Student: The target is a bacterial DUF6883 domain-containing protein: MKLGEIASRLVIDPRKLTEYALDSDNPLGRHKALVFEKRLGFSKTNATSLQRQIEALATSTEAVLQRTDQYGRHYRVDIEVSGAAGQQAVVRTGWTIAPGSDTAQFVTCYVVRNA

The starting minibinder is: SSFAHVKAEAKVGGRTYTASIDVDLANGEVEVKLSDESEKAKVLEAEFYYAEETPDRARLTVTATVEYDGKKYTVVLAVDIDKDGNATARQLPQ

Predicted starting complex, target first:
């Protein structure tokens, strides 16, 4: 089932990218940020390019239910992302849909190891 | 460090084990080991997802498939990691 069939709206707080996934100064996120830069050429300065690809691709991509709990339904969506220089990698995105909500809230993303 | 190491008690098949959890945050991988692994109880696989990430902490849900006495169980563990790298863990209901 595609994420867009599960949720009617996606919300991405841009700070999830600029302050976490692409923030090399954040101790919790810096290792993700270094991989994004090395594999895809993404950093804080071009974070909007990554966000646009997630927004364009996540709704039409298979969403895998990971768990349902008191906070809602937790899905992963793995998308093929293109870097600014034509690099390709799979980016794992995490989403939560709160109980009674039709909105998928972006949690985080990271580059996954090649299969 | 890109790794978090933490322990929690976990019930599997009516027995209590200490689960050792090693999270590789850079690669999105996790390893779970039980304190007394044997033919009767062993971890087959584990994965995690982020339940929440804020500026000062990450909350992970770790799921492990454990085989106990020929039967498979899902063990669910919550792992909280702060920005200093301190981690705590506890078992959640399946």
């Amino acid at each position: 089932m595609k994420l867009g069939e599960i949720a009617s709206r996606l919300v991405i707080d841009p700070r999830k990218l600029t302050e976490y996934a692409l923030d090399s100064d954040n101790p919790l996120g810096r290792h993700k940020a270094l991989v994004f830069e090395k594999r895809l050429g993404f950093s804080k300065t071009n974070a909007t390019s990554l966000q646009r690809q997630i927004e364009a691709l996540a709704t039409s991509t298979e969403a895998v239910l990971q768990r349902t709990d008191q906070y809602g339904r937790h899905y992963r969506v793995d998308i093929e992302v293109s870097g600014a220089a034509g690099q390709q990698a799979v980016v794992r995105t995490g989403w939560t849909i709160a109980p009674g909500s039709d909105t998928a809230q972006f949690v985080t993303c990271y580059v996954v190891r090649n299969a | 460090s890109s790794f978090a190491h933490v322990k929690a008690e976990a019930k599997v098949g009516g027995r209590t084990y200490t689960a050792s959890i090693d999270v590789d945050l850079a690669n999105g991988e996790v390893e779970v080991k039980l304190s007394d692994e044997s033919e009767k109880a062993k971890v087959l696989e584990a994965e995690f997802y982020y339940a929440e990430e804020t500026p000062d902490r990450a909350r992970l849900t770790v799921t492990a498939t454990v085989e106990y006495d020929g039967k498979k169980y899902t063990v669910v563990l919550a792992v909280d990691i702060d920005k200093d790298g301190n981690a705590t863990a506890r078992q959640l209901p399946q």

Tutor: Every structure and binding outcome here is a prediction, with no experimental measurement behind it.

Student: The first step puts phenylalanine in place of the binder's Tyr49, a strand residue lying against the target's Gln66, Arg67 and His74. How does binding compare?

Tutor: It is predicted to be comparable. Phenylalanine keeps those contacts, so the hydroxyl seems dispensable. The starting sequence remains the working design.

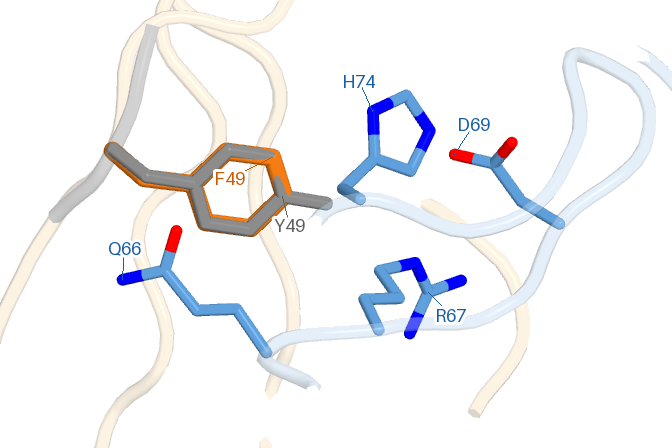
Phenylalanine in place of Tyr49 near Gln66, Arg67 and His74, with the old side chain gray, the new orange and target residues blue. These views use one predicted model apiece and draw its polar contacts as dashes; the text counts only contacts that most of the models share.

Student: Next come tyrosine in place of Glu29, asparagine in place of Pro55 and arginine in place of Pro93. The originals respectively form a salt bridge with the target's Arg113, touch its Tyr20 and make a backbone hydrogen bond to its Arg67. What is the impact?

Tutor: Predicted binding falls sharply, and the changes are dropped. The binder has no reliable placement. Losing the charge pair or the prolines' rigidity could matter, but their effects can't be separated.

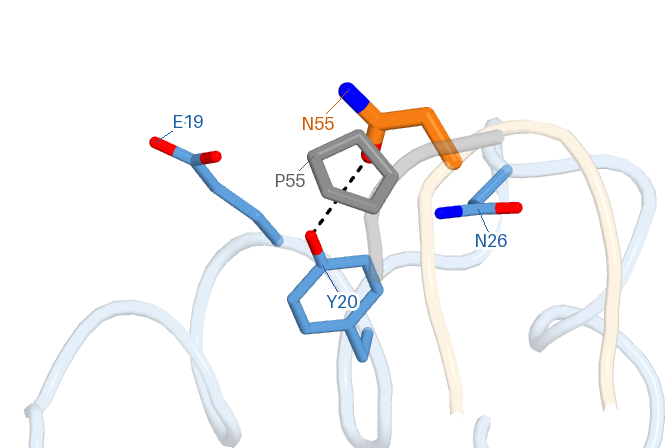
Asparagine in place of Pro55, with the target's Glu19, Tyr20 and Asn26.

Student: How is binding affected by valine in place of Asn27, a loop residue resting on the target's Arg113?

Tutor: Positively, in the prediction, so this becomes the working design. Valine still meets Arg113, perhaps suiting the nonpolar stem of its side chain, although the binder's Lys83 loosens from the target's Leu28.

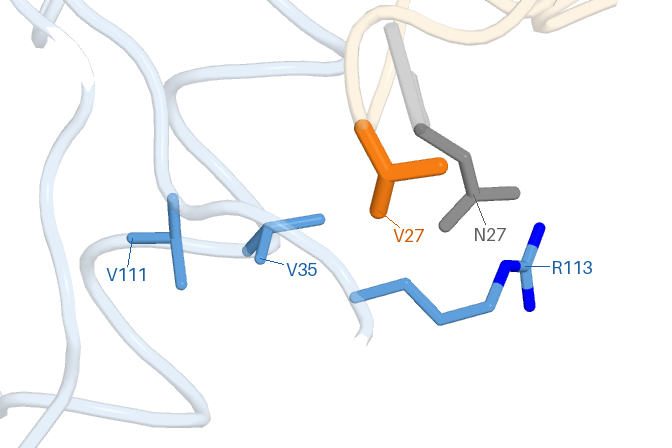
Valine in place of Asn27, with the target's Val35, Val111 and Arg113.

Student: Take proline in place of Leu25, leucine in place of Val30 and phenylalanine in place of Tyr49. Leu25 touches the target's His31, Val30 has no consistent contact, and Tyr49 sits as before. Where does this land?

Tutor: Far below the working design in predicted binding. Position 25 and the binder's first residues leave His31, and its Asp24 loses a salt bridge to the target's Arg113. Phenylalanine was tolerated alone, so a loop distorted by proline or a strand crowded by leucine seems likelier.

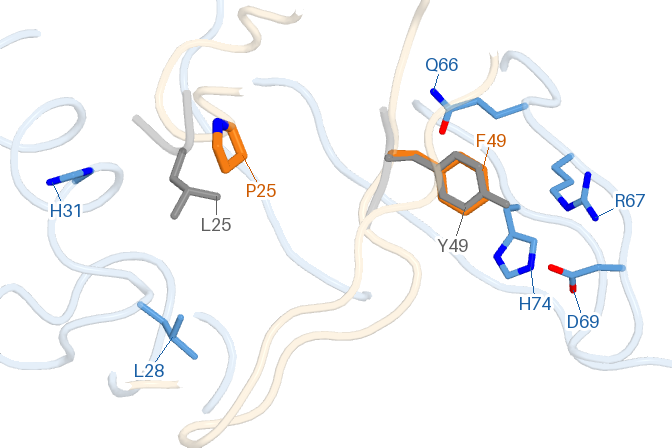
Proline in place of Leu25 and phenylalanine in place of Tyr49, with target residues including His31, Arg67 and His74.

Student: Does it bind better with lysine in place of Pro93, which now only grazes the target's Arg67?

Tutor: No, it is predicted to bind worse. Lysine makes a backbone hydrogen bond to Arg67, but the binder's Tyr50 stops packing against the target's Lys32. A floppier, more positive tail may be unhelpful.

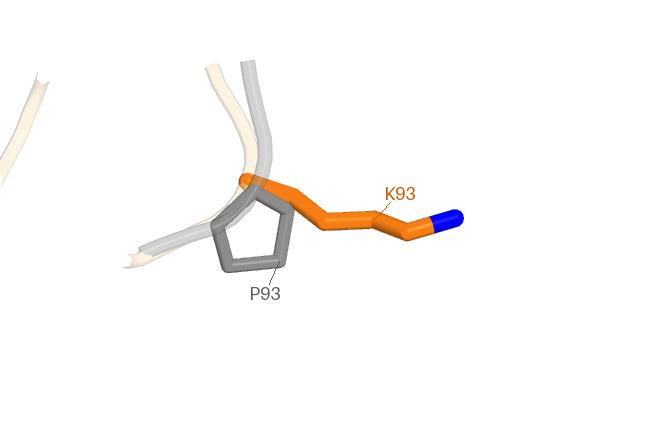
Lysine in place of Pro93, with no target residue near enough to draw.

Student: Tyr50, on a strand, hydrogen-bonds to the target's Lys32 and touches Thr108 and Tyr110. How does valine in place of Tyr50 compare?

Tutor: Comparably, by prediction, and it isn't kept. Valine settles against the target's Val107 and Thr108, while the binder's Val27 reaches the target's Val35. These nonpolar contacts may offset the losses.

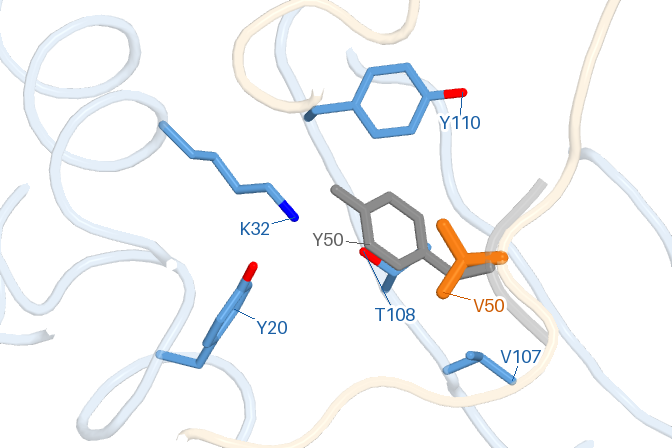
Valine in place of Tyr50, with target residues including Lys32, Val107, Thr108 and Tyr110.

Student: What is the impact of aspartate in place of Ser2, which touches the target's His31?

Tutor: Predicted binding strength decreases. Aspartate hydrogen-bonds to His31, but the binder's Ser1 loses its backbone bond there, possibly a poor trade.

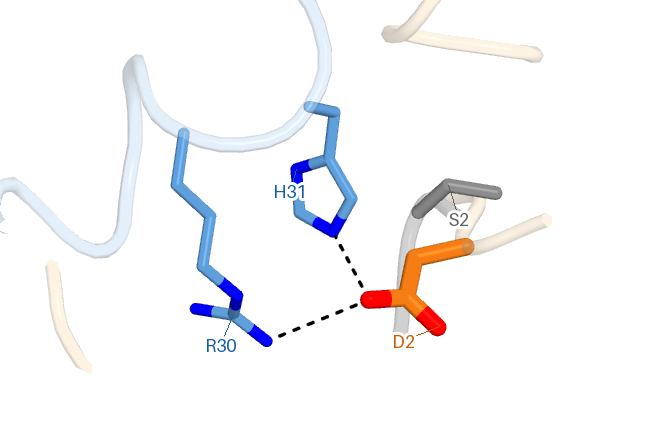
Aspartate in place of Ser2, with the target's Arg30 and His31.

Student: How is binding affected by valine in place of Lys83, a loop residue brushing the target's Pro27 and Leu28?

Tutor: Very negatively, in the prediction. Valine packs against Leu28, yet the Ser1 bond to the target's His31 disappears again. The contacts hardly explain so large a drop.

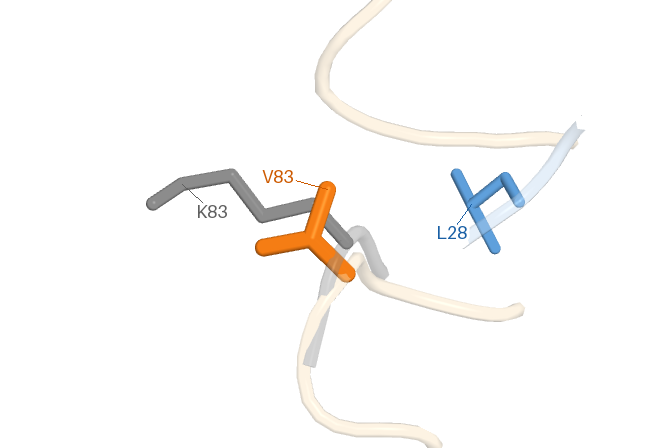
Valine in place of Lys83, with the target's Leu28.

Student: Where do we land with methionine in place of Phe48, a strand residue skimming the target's Gln66 and Tyr110?

Tutor: Above the working design in predicted binding, so methionine stays. Its contacts are equally faint, but the binder's Lys83 now rests on the target's Pro27. Removing the rigid ring may let the binder seat better.

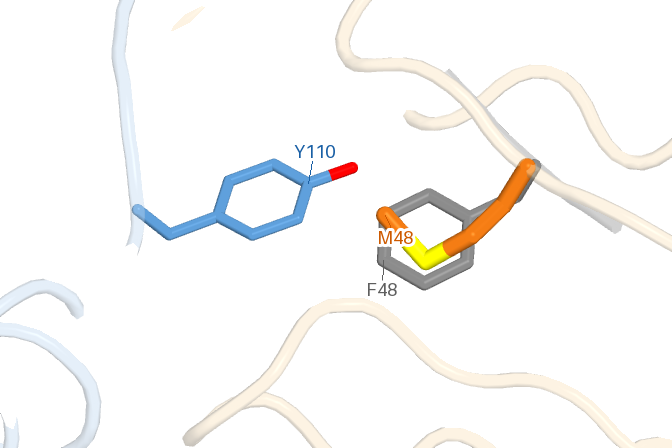
Methionine in place of Phe48, with the target's Tyr110.

Student: Does it bind better with valine in place of Thr61, a strand residue just reaching the target's Arg67?

Tutor: No, the prediction is about the same, and threonine stays. The similarly shaped valine remains peripheral, though Lys83 slips off the target's Pro27.

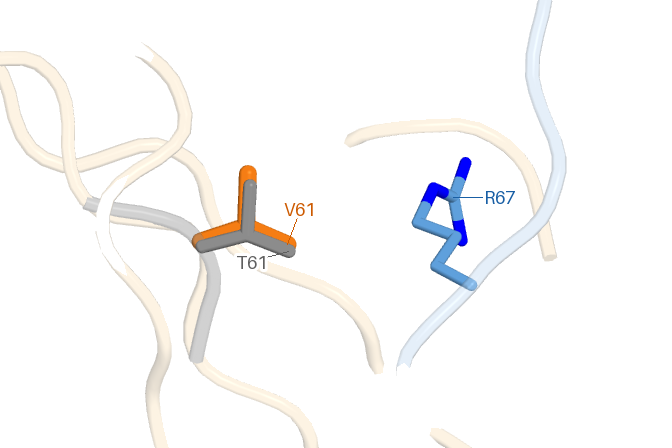
Valine in place of Thr61, with the target's Arg67.

Student: Ala51, on a strand, lightly touches the target's Thr96 and Val107. How does isoleucine in place of Ala51 compare?

Tutor: It is predicted to bind far worse. Isoleucine presses on the target's His74 instead, suggesting too little room for a bulky branch.

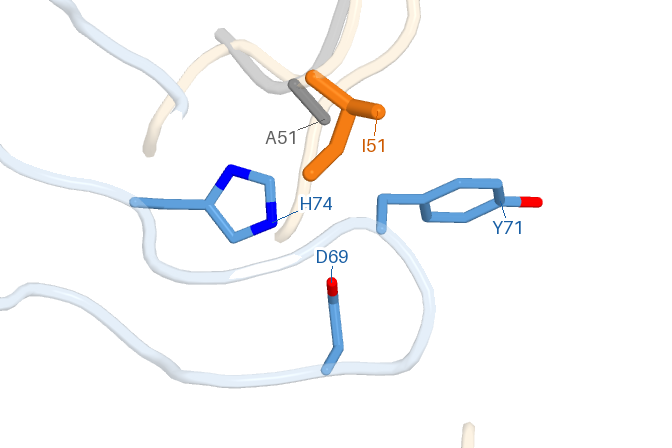
Isoleucine in place of Ala51, with the target's Asp69, Tyr71 and His74.

Student: What is the impact of glutamine in place of Tyr49, whose ring lies against the target's Gln66, Arg67 and His74?

Tutor: Predicted binding drops steeply. Glutamine retains only Gln66. The binder's Val76 and Pro93 lose their hold on Arg67, and its Glu53 loses a backbone bond to the target's Lys16. Since phenylalanine was tolerated, the flat aromatic ring probably anchors this patch.

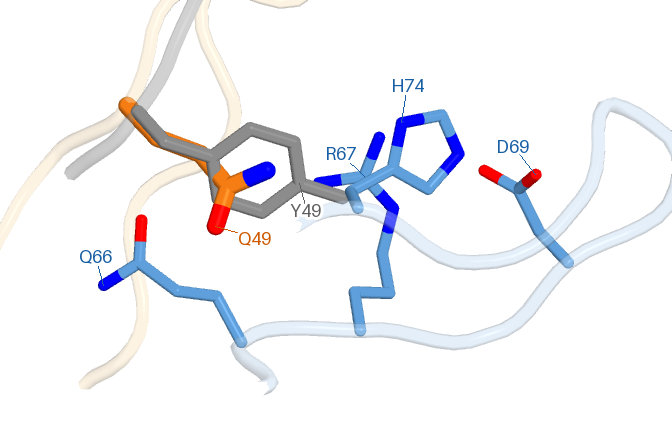
Glutamine in place of Tyr49, with target residues including Gln66, Arg67 and His74.

Student: How is binding affected by valine in place of Ile81, a strand residue touching the target's Leu28?

Tutor: It isn't, really, according to the prediction, so isoleucine stays. Valine still reaches Leu28, and the smaller nonpolar group seems sufficient.

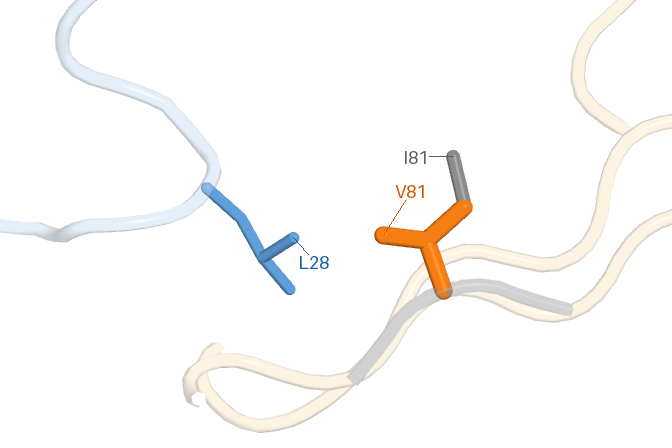
Valine in place of Ile81, with the target's Leu28.

Student: Where do we land with lysine in place of Val76, a strand residue packed against the target's Arg67?

Tutor: Far below the working design in predicted binding. Lysine scarcely meets Arg67, and the binder's Leu25, Lys83 and Pro93 lose contacts too. Repulsion between the positive charges is a plausible cause.

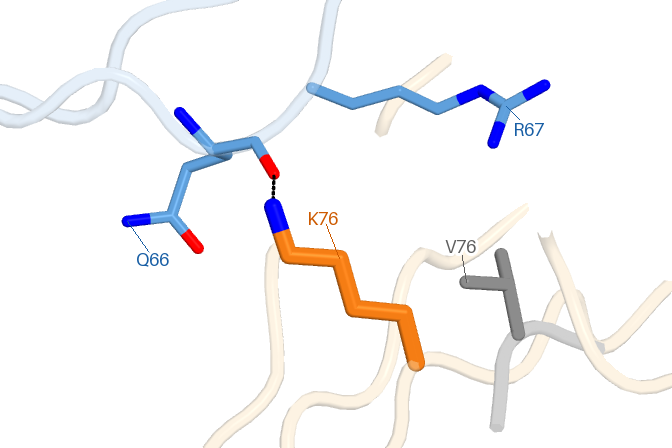
Lysine in place of Val76, with the target's Gln66 and Arg67.

Student: Does it bind better with aspartate in place of Glu29, the strand residue paired with the target's Arg113?

Tutor: No, predicted binding is about the same, and glutamate stays. Aspartate packs less but preserves the salt bridge, so charge seems to matter more than length.

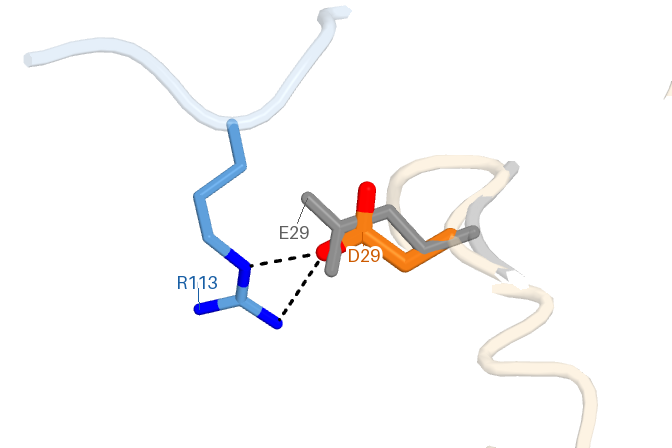
Aspartate in place of Glu29, with the target's Arg113.

Student: Consider glutamate in place of Ala26, serine in place of Met48 and aspartate in place of Glu53. Ala26 touches the target's His31, and Met48 skims its Gln66 and Tyr110. Glu53 hydrogen-bonds to its Lys16 and Thr108 and forms a salt bridge with its Lys32. How does this compare?

Tutor: It is predicted to bind better, and all three are kept. Glu26 spans the target's His31 and Val35, while Ser48 only brushes Gln66. Asp53 retains the earlier bonds, adds a hydrogen bond to the target's Tyr20, and packs against Tyr20 and Thr108. The binder's Ile81 leaves the target's Leu28. The shorter acid may fit this polar site more snugly, but no single change can take the credit.

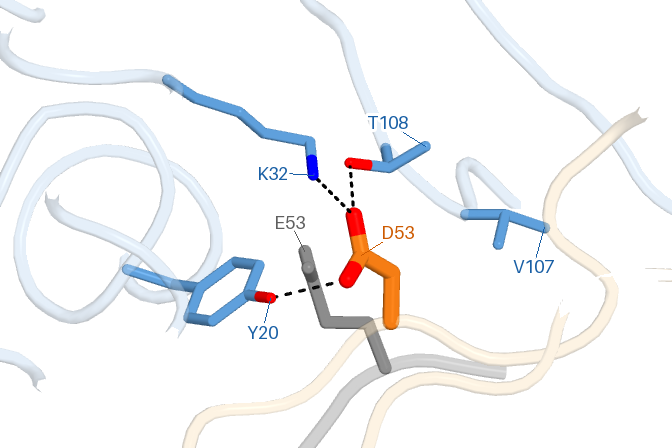
Aspartate in place of Glu53, with the target's Tyr20, Lys32, Val107 and Thr108.

Student: Which design is best overall?

Tutor: That one, with Glu26, Val27, Ser48 and Asp53. It has a confidently modelled interface and is predicted to bind far better than the start: SSFAHVKAEAKVGGRTYTASIDVDLEVGEVEVKLSDESEKAKVLEAESYYAEDTPDRARLTVTATVEYDGKKYTVVLAVDIDKDGNATARQLPQ

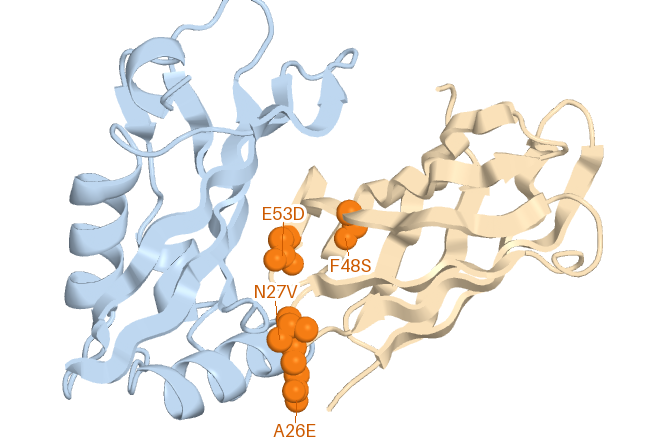
The final complex, with the target pale blue, the binder pale orange and side chains differing from the start as orange spheres.

Student: What does this target want from a binder?

Tutor: The predictions favor an aromatic ring at binder position 49 against the target's Gln66, Arg67 and His74, with nonpolar Val76 alongside. Acidic binder residues meet the target's positive charges: Asp24 and either acid at 29 for Arg113, and Asp53 for Lys32. The binder's Leu25 and Glu26 cover the target's His31, with valine favored at 27. Position 50 accepts tyrosine or valine, and 48 seems better without its ring.

The predictions favor keeping Lys83 and Pro93, and avoiding bulk at 51, aspartate at 2 and added positive charge near the target's Arg67.